The target is an MmcQ/YjbR family DNA-binding protein from Chitinophagaceae. A nanobody is modelled against a site where helix, strand and loop residues form a surface rich in aromatic side chains. All structures and binding effects described here are computed, not measured, and may be mistaken.

Target sequence: MVTAENAKAIALSLPETGEQRHFNRTAFTVKKKIFATLSFEDKTLNLKFTPEAQFIFCPPGSDIIFAIPNGWGRQGWTTINLDKASKKLVMDALKEAYRIRVAK

Starting nanobody sequence: QVQLQESGGGLVQPGGSLRLSCAASGFTLSDAYMSWVRQAPGEGREWVSDIYPRDGRTFYADSVKGRFTIARDNVKNTLYLLMDSLKSDDTAVYYCAREETKDPDVPTGFYEHWGQGTQVTVSS

Backbone model:
């Protein structure tokens, strides 16, 4: 279990990150581009992965980390359920989404 | 104000076809992330298909891929779902919905505006 506050702290610990509102979620940015969003209400973290990273991170049938079940997921957007996730998973996933965003 | 109105549902036999329409007003359809979602009796809502702003990329649930086609007519500001090879499992109320977002490349999962729904019934 990772609290939404802890997930936010992890995201903002990455170099040159900022935060902004994204409608009903908190968005985390690097180079003015969003790489993750957080919902305090739903206790979910959404991360932009490549399809390859999504495949590596998401075991089939996982209810902990999974592709968003729509066109967003088809494009690499991935959800972590913070109530079920380990701190290590959240850290690793945020670092990967960050790495993908800065490489562009 | 934003309004969405579905139509075109009905009773069909298995293997039949229907075209659902979703008339949109109060916004430009091609600027919005639009979805078709369905709900069978006693079940939760199931995502069917969506179409993305501007470039119009489309995506489908595995259960409908190859049988359903989402399309939009920007002149009439109307979203369509063309349903072919209908099966009894497709019986549901079908809704169109617009995802609310400030950045069309980043999901929110928040759908504030829905139509009233149109019933599709597939029975022999």
């Amino acid at each position: 279990m990772v609290t939404a506050e802890n997930a936010k702290a992890i995201a903002l610990s990455l170099p040159e990150t900022g935060e902004q509102r994204h409608f009903n979620r908190t968005a985390f940015t690097v180079k003015k581009k969003i790489f993750a969003t957080l919902s305090f209400e739903d206790k979910t973290l959404n991360l932009k992965f490549t399809p390859e990273a999504q495949f590596i991170f998401c075991p089939p049938g996982s209810d902990i980390i999974f592709a968003i079940p729509n066109g967003w997921g088809r494009q690499g957007w991935t959800t972590i359920n913070l109530d079920k996730a380990s701190k290590k998973l959240v850290m690793d996933a945020l670092k990967e989404a960050y790495r993908i965003r800065v490489a562009k | 104000q934003v309004q969405l109105q579905e139509s075109g549902g009905g009773l069909v036999q298995p293997g039949g076809s229907l075209r659902l329409s979703c008339a949109a007003s109060g916004f430009t359809l091609s600027d919005a992330y639009m979805s078709w979602v369905r709900q069978a009796p006693g079940e939760g809502r199931e995502w069917v298909s969506d179409i993305y702003p501007r470039d119009g990329r489309t995506f489908y649930a595995d259960s409908v891929k190859g049988r359903f086609t989402i399309a939009r007519d920007n002149v009439k500001n109307t979203l369509y779902l063309l349903m072919d090879s209908l099966k009894s499992d497709d019986t549901a109320v079908y809704y169109c919905a617009r995802e609310e977002t400030k950045d069309p490349d980043v999901p929110t999962g928040f759908y504030e505006h829905w139509g009233q729904g149109t019933q599709v019934t597939v029975s022999s």

Residues are numbered sequentially along each chain, not by an antibody scheme. At the start, the nanobody's CDR2 and nearby framework meet the target's helical residues Gly71, Trp72, Arg74 and Gln75, and CDR1 also touches Trp72. CDR3 covers target His22, Phe23, Ile34, Trp72 and Trp77. Each round makes one edit to the nanobody and compares the variant with the best design so far.

In round 1, Arg57Phe comes out far behind in the prediction. Arg57, in CDR2, forms a hydrogen bond with target Gln75, whereas the variant cannot be placed reliably on the target. A phenyl ring has no hydrogen-bond donor, so loss of that polar link is a plausible cause. Arg57 stays.

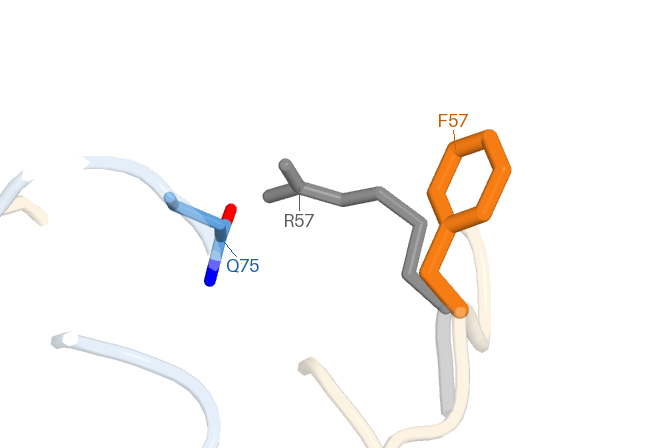
Arg57Phe laid onto the earlier design's pose, with the old side chain in gray, the new one in orange and target Gln75 in blue. Here and below, any dashes link polar atoms that lie close in one sampled model; some don't hold up in repeat predictions, and the text doesn't count them.

Round 2 tests Phe59Leu, which is predicted to weaken binding greatly. The CDR2 phenylalanine lies against target Gly71, Arg74 and Gln75, and with leucine no dependable binding pose emerges. Leucine is still hydrophobic, but its smaller, branched shape probably cannot cover the helix backbone exposed at a glycine as a flat ring can.

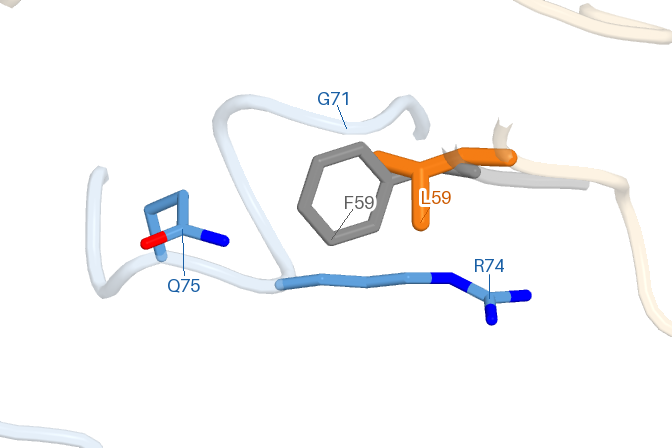
Phe59Leu beside target Gly71, Arg74 and Gln75.

Lys102Pro, in round 3, scores far above the starting design. Lysine at this CDR3 position rests on target Phe23, while proline rests on His22. Proline restricts the backbone and may hold the loop in a shape suited to this aromatic patch, as well as offering a compact nonpolar surface. The edit is carried forward.

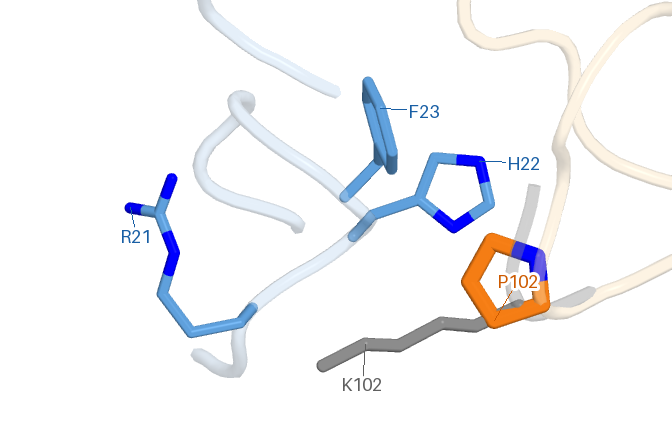
Lys102Pro with target Arg21, His22 and Phe23.

In round 4, Pro107Ser is expected to hurt substantially. In the best design so far, this CDR3 proline sits against target Trp72 and Trp77, and its backbone forms a hydrogen bond with His22. The serine variant yields no trustworthy complex. Proline rings stack well on aromatic faces, and a small polar residue likely gives up both that packing and the backbone restraint.

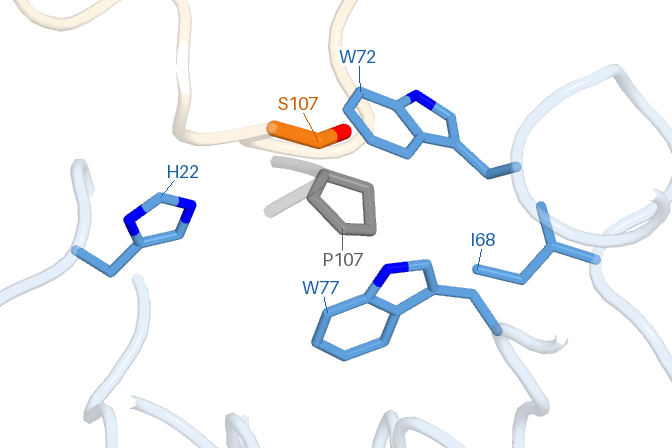
Pro107Ser laid onto the earlier pose, with target His22, Ile68, Trp72 and Trp77.

Round 5 tries Pro107Met, which is far inferior by the score. Methionine could in principle supply nonpolar contact with the target's tryptophans, yet the nanobody's placement again becomes uncertain. Hydrophobic character alone therefore seems insufficient, and the compact shape or rigidity of proline may be what counts.

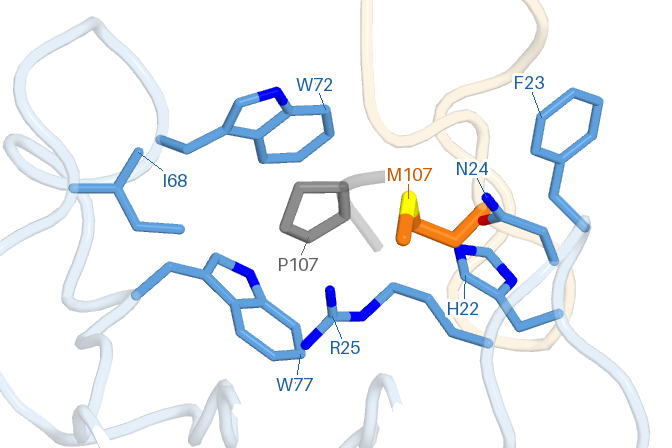
Pro107Met laid onto the earlier pose, among target residues including His22, Ile68, Trp72 and Trp77.

Phe110Gln, in round 6, leaves the prediction essentially unchanged. Phe110 in CDR3 touches target Phe23. Glutamine keeps that contact and also reaches Asn24, while nanobody Pro107 gains contact with target Ile68. An aromatic ring appears dispensable here, but the added contacts bring no clear benefit, and Phe110 is retained.

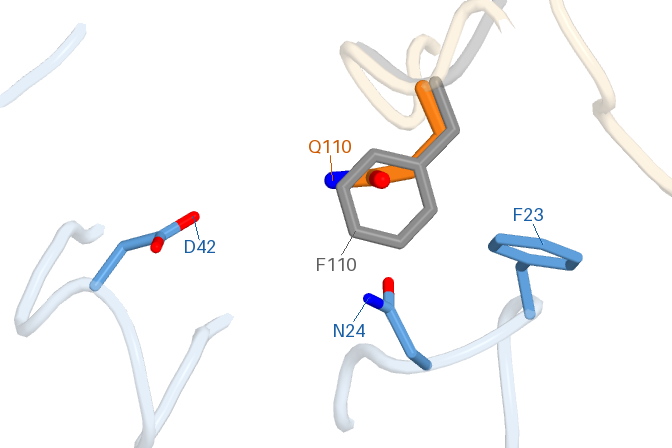
Phe110Gln near target Phe23, Asn24 and Asp42.

In round 7, Thr108Gln scores far below the best design so far. Thr108 in CDR3 lies against target His22 and Phe23, and glutamine keeps only Phe23. Nearby, nanobody Pro102 shifts from His22 to Phe23, and Phe110 loses its contact with Phe23. Farther away, nanobody Tyr33 gains a hydrogen bond to the backbone of target Gly71, but nanobody Lys65 comes close to the similarly charged target Arg74. The longer side chain probably unsettles the packing around His22, and charge repulsion may add to the cost.

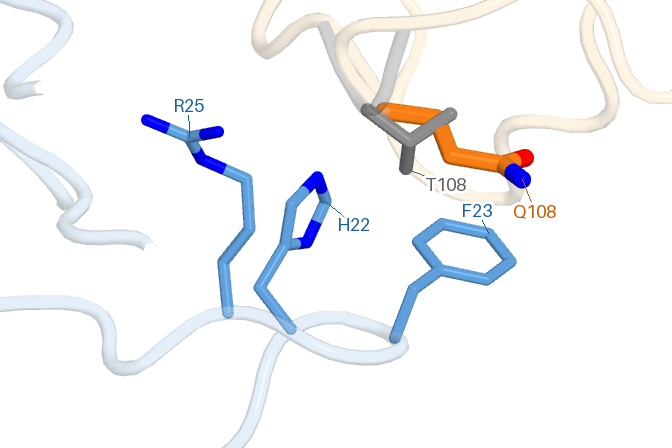
Thr108Gln with target His22, Phe23 and Arg25.

Round 8 makes the edit Tyr33Phe, which comes out about level in the prediction. Either ring at this CDR1 position leans on target Trp72, suggesting that the tyrosine hydroxyl contributes little. Tyr33 remains in the best design so far.

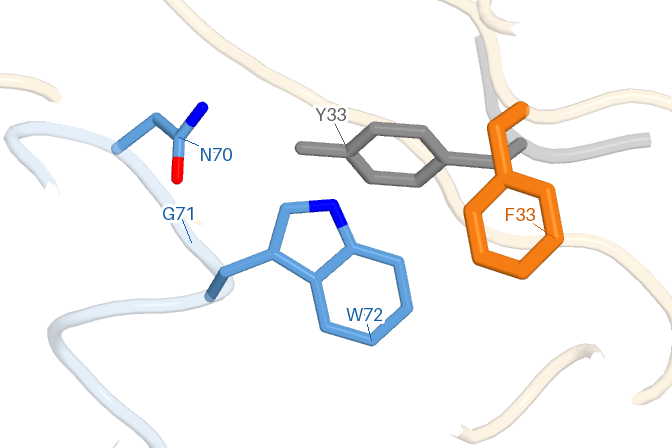
Tyr33Phe beside target Asn70, Gly71 and Trp72.

Pro102Leu, in round 9, is predicted to weaken binding sharply. Leucine keeps the proline's contact with target His22 and adds Phe23, so the contacts alone do not explain the result. It does fit the idea that proline helps by shaping CDR3, which a larger hydrophobic side chain on a freer backbone would not reproduce.

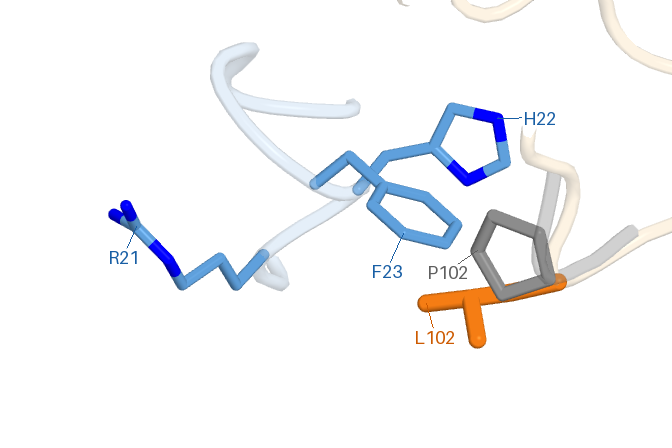
Pro102Leu with target Arg21, His22 and Phe23.

In round 10, Pro102Ser comes out far behind in the prediction. Serine trades the packing against target His22 for a hydrogen bond to the backbone of Phe23. Charged, hydrophobic and small polar residues have now all fared much worse than proline at this position, which points to its ring and constrained backbone as the useful features. Pro102 is kept.

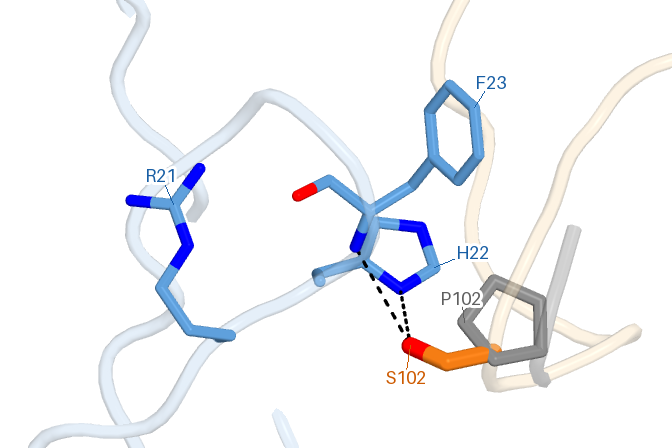
Pro102Ser near target Arg21, His22 and Phe23.

Round 11 introduces Tyr33Ser, which is predicted to strengthen binding. Where tyrosine lies against target Trp72, serine only grazes it. Elsewhere, nanobody Pro102 gains contact with target Phe23 and nanobody Pro107 with target Ile68, while framework Trp47 loses contact with target Pro69. Since phenylalanine makes no difference here, the benefit may come from removing the bulky ring and letting CDR3 settle more closely. The edit joins Lys102Pro in the best design so far.

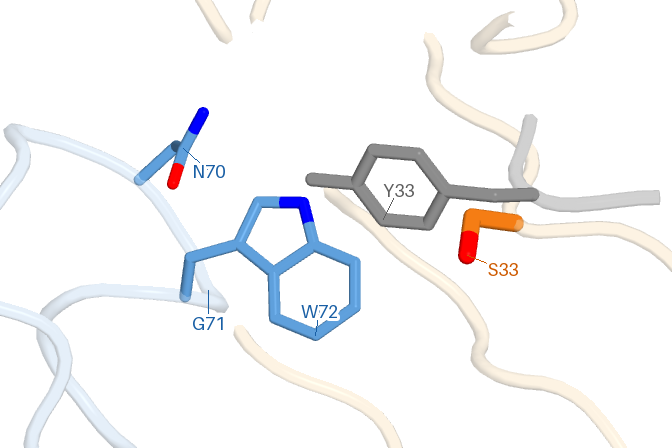
Tyr33Ser beside target Asn70, Gly71 and Trp72.

Val106Leu, in round 12, is far inferior by the score. Val106 in CDR3 nestles among target His22, Ile34 and Trp77, with a hydrogen bond from its backbone to His22. With leucine, the model gives no reliable arrangement of the two proteins. The edit adds only one carbon and moves the branch point outward, so this spot appears to select closely for size and shape.

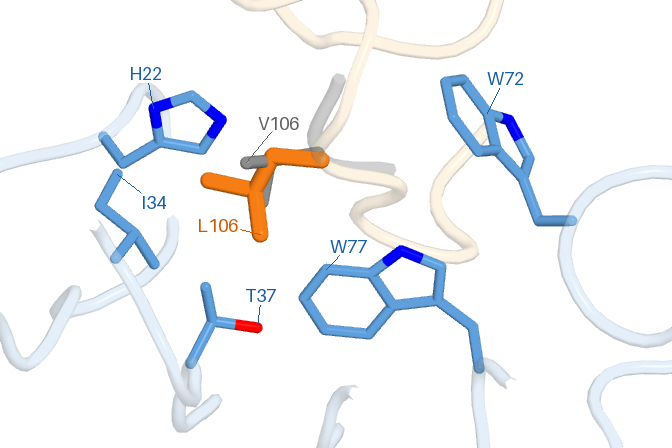
Val106Leu with target His22, Ile34, Thr37, Trp72 and Trp77.

In round 13, Pro107Val is expected to hurt considerably. Pro107 now contacts target Ile68 as well as Trp72 and Trp77, and retains its backbone hydrogen bond to His22. The valine variant has no well-defined position on the target. Valine is nonpolar and close to proline in size, so this result, together with those for serine and methionine, suggests a need for the ring itself.

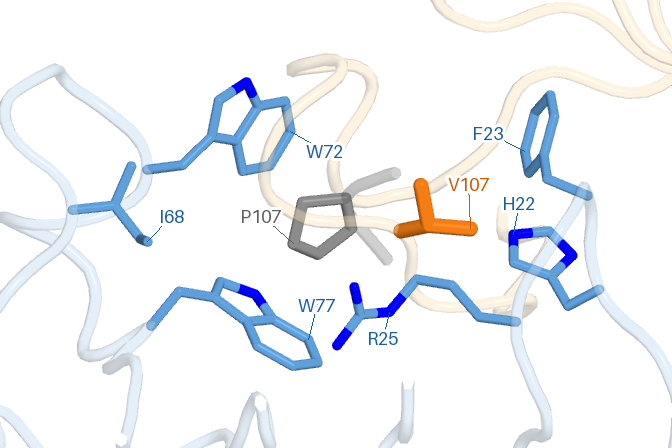
Pro107Val laid onto the earlier pose, among target residues including His22, Ile68, Trp72 and Trp77.

Round 14 tests Glu100Tyr, which scores above the best design so far. Both residues at this CDR3 position touch target Phe23, so the partner is the same and only the chemistry differs. An aromatic ring is probably a better neighbour for phenylalanine than a carboxylate, which is costly to shield from water. The edit is carried forward.

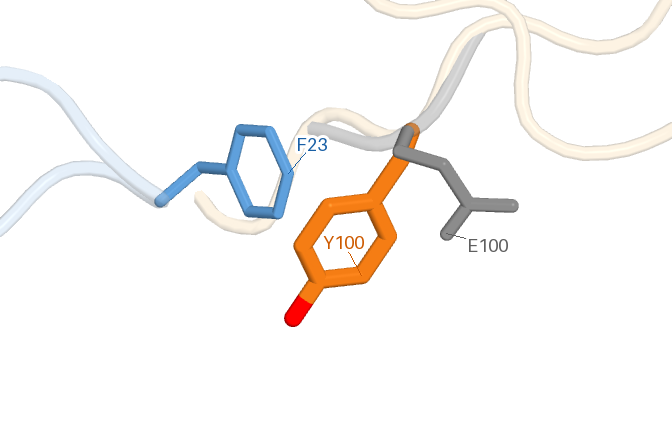
Glu100Tyr beside target Phe23.

Gly109Pro, in round 15, is predicted to weaken binding greatly. Gly109 in CDR3 has no consistent contact with the target. Proline reaches target Arg25, and framework Trp47 regains target Pro69. However, target His22 loses its packing with nanobody Pro102 and Thr108, along with its hydrogen bond to the Val106 backbone. Glycine can adopt backbone angles closed to proline, so the edit likely bends the loop away from His22. Gly109 stays.

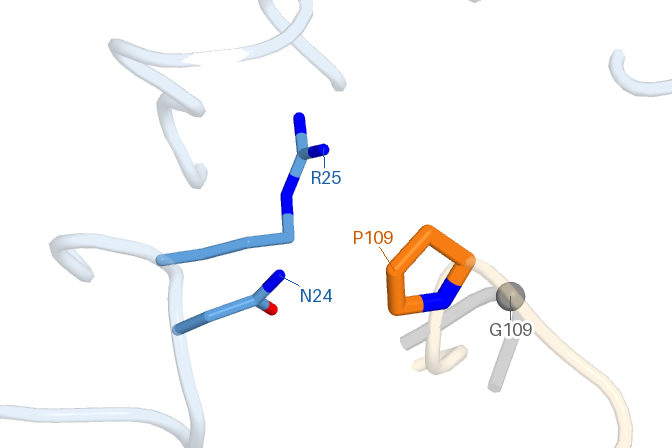
Gly109Pro near target Asn24 and Arg25.

In round 16, Val106Tyr scores far below the best design so far. The valine's fit against target His22, Ile34 and Trp77 gives way to a complex too uncertain to interpret. As with leucine, the likely explanation is that a larger side chain cannot occupy this space while the backbone stays within hydrogen-bonding reach of His22.

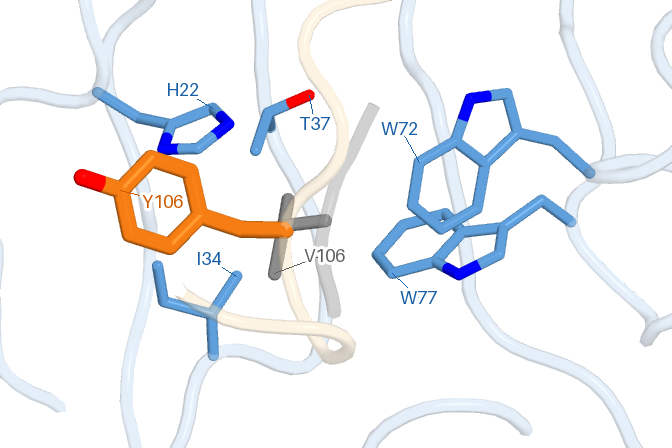
Val106Tyr laid onto the earlier pose, with target His22, Ile34, Thr37, Trp72 and Trp77.

The best design overall carries Tyr33Ser, Glu100Tyr and Lys102Pro. It comes out far ahead of the starting nanobody in the prediction, and its interface is modelled with confidence.

Final nanobody sequence: QVQLQESGGGLVQPGGSLRLSCAASGFTLSDASMSWVRQAPGEGREWVSDIYPRDGRTFYADSVKGRFTIARDNVKNTLYLLMDSLKSDDTAVYYCAREYTPDPDVPTGFYEHWGQGTQVTVSS

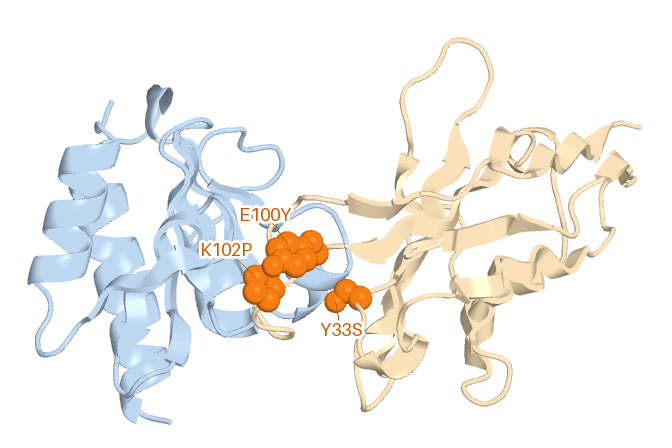
The whole final complex, with the target in pale blue, the nanobody in pale orange and the side chains changed by Tyr33Ser, Glu100Tyr and Lys102Pro as orange spheres.

The predictions favor a binder whose CDR3 fits closely around target His22 and the neighbouring aromatic residues. They prefer valine at nanobody position 106 against target His22, Ile34 and Trp77, and proline at 107 against target Ile68, Trp72 and Trp77, with both backbones hydrogen-bonded to His22. Proline at 102, a compact threonine at 108 and glycine at 109 appear to support that fit. Beside target Phe23, tyrosine is favored over glutamate at position 100, while position 110 accepts phenylalanine or glutamine.

Along the target's helix, the predictions favor a flat aromatic ring at nanobody position 59, an arginine at 57 that can hydrogen-bond to target Gln75, and a small serine over an aromatic residue at 33. Nanobody Trp47, Asp50, Tyr52, Tyr60 and Glu99 also contact this region, and Asp62 forms a salt bridge with target Arg74, though no edit tests their importance. The changes to avoid, by these predictions, are enlarging Val106, replacing Pro102 or Pro107, giving up the chemistry of Arg57 or Phe59, and gaining contacts elsewhere at the expense of those with target His22.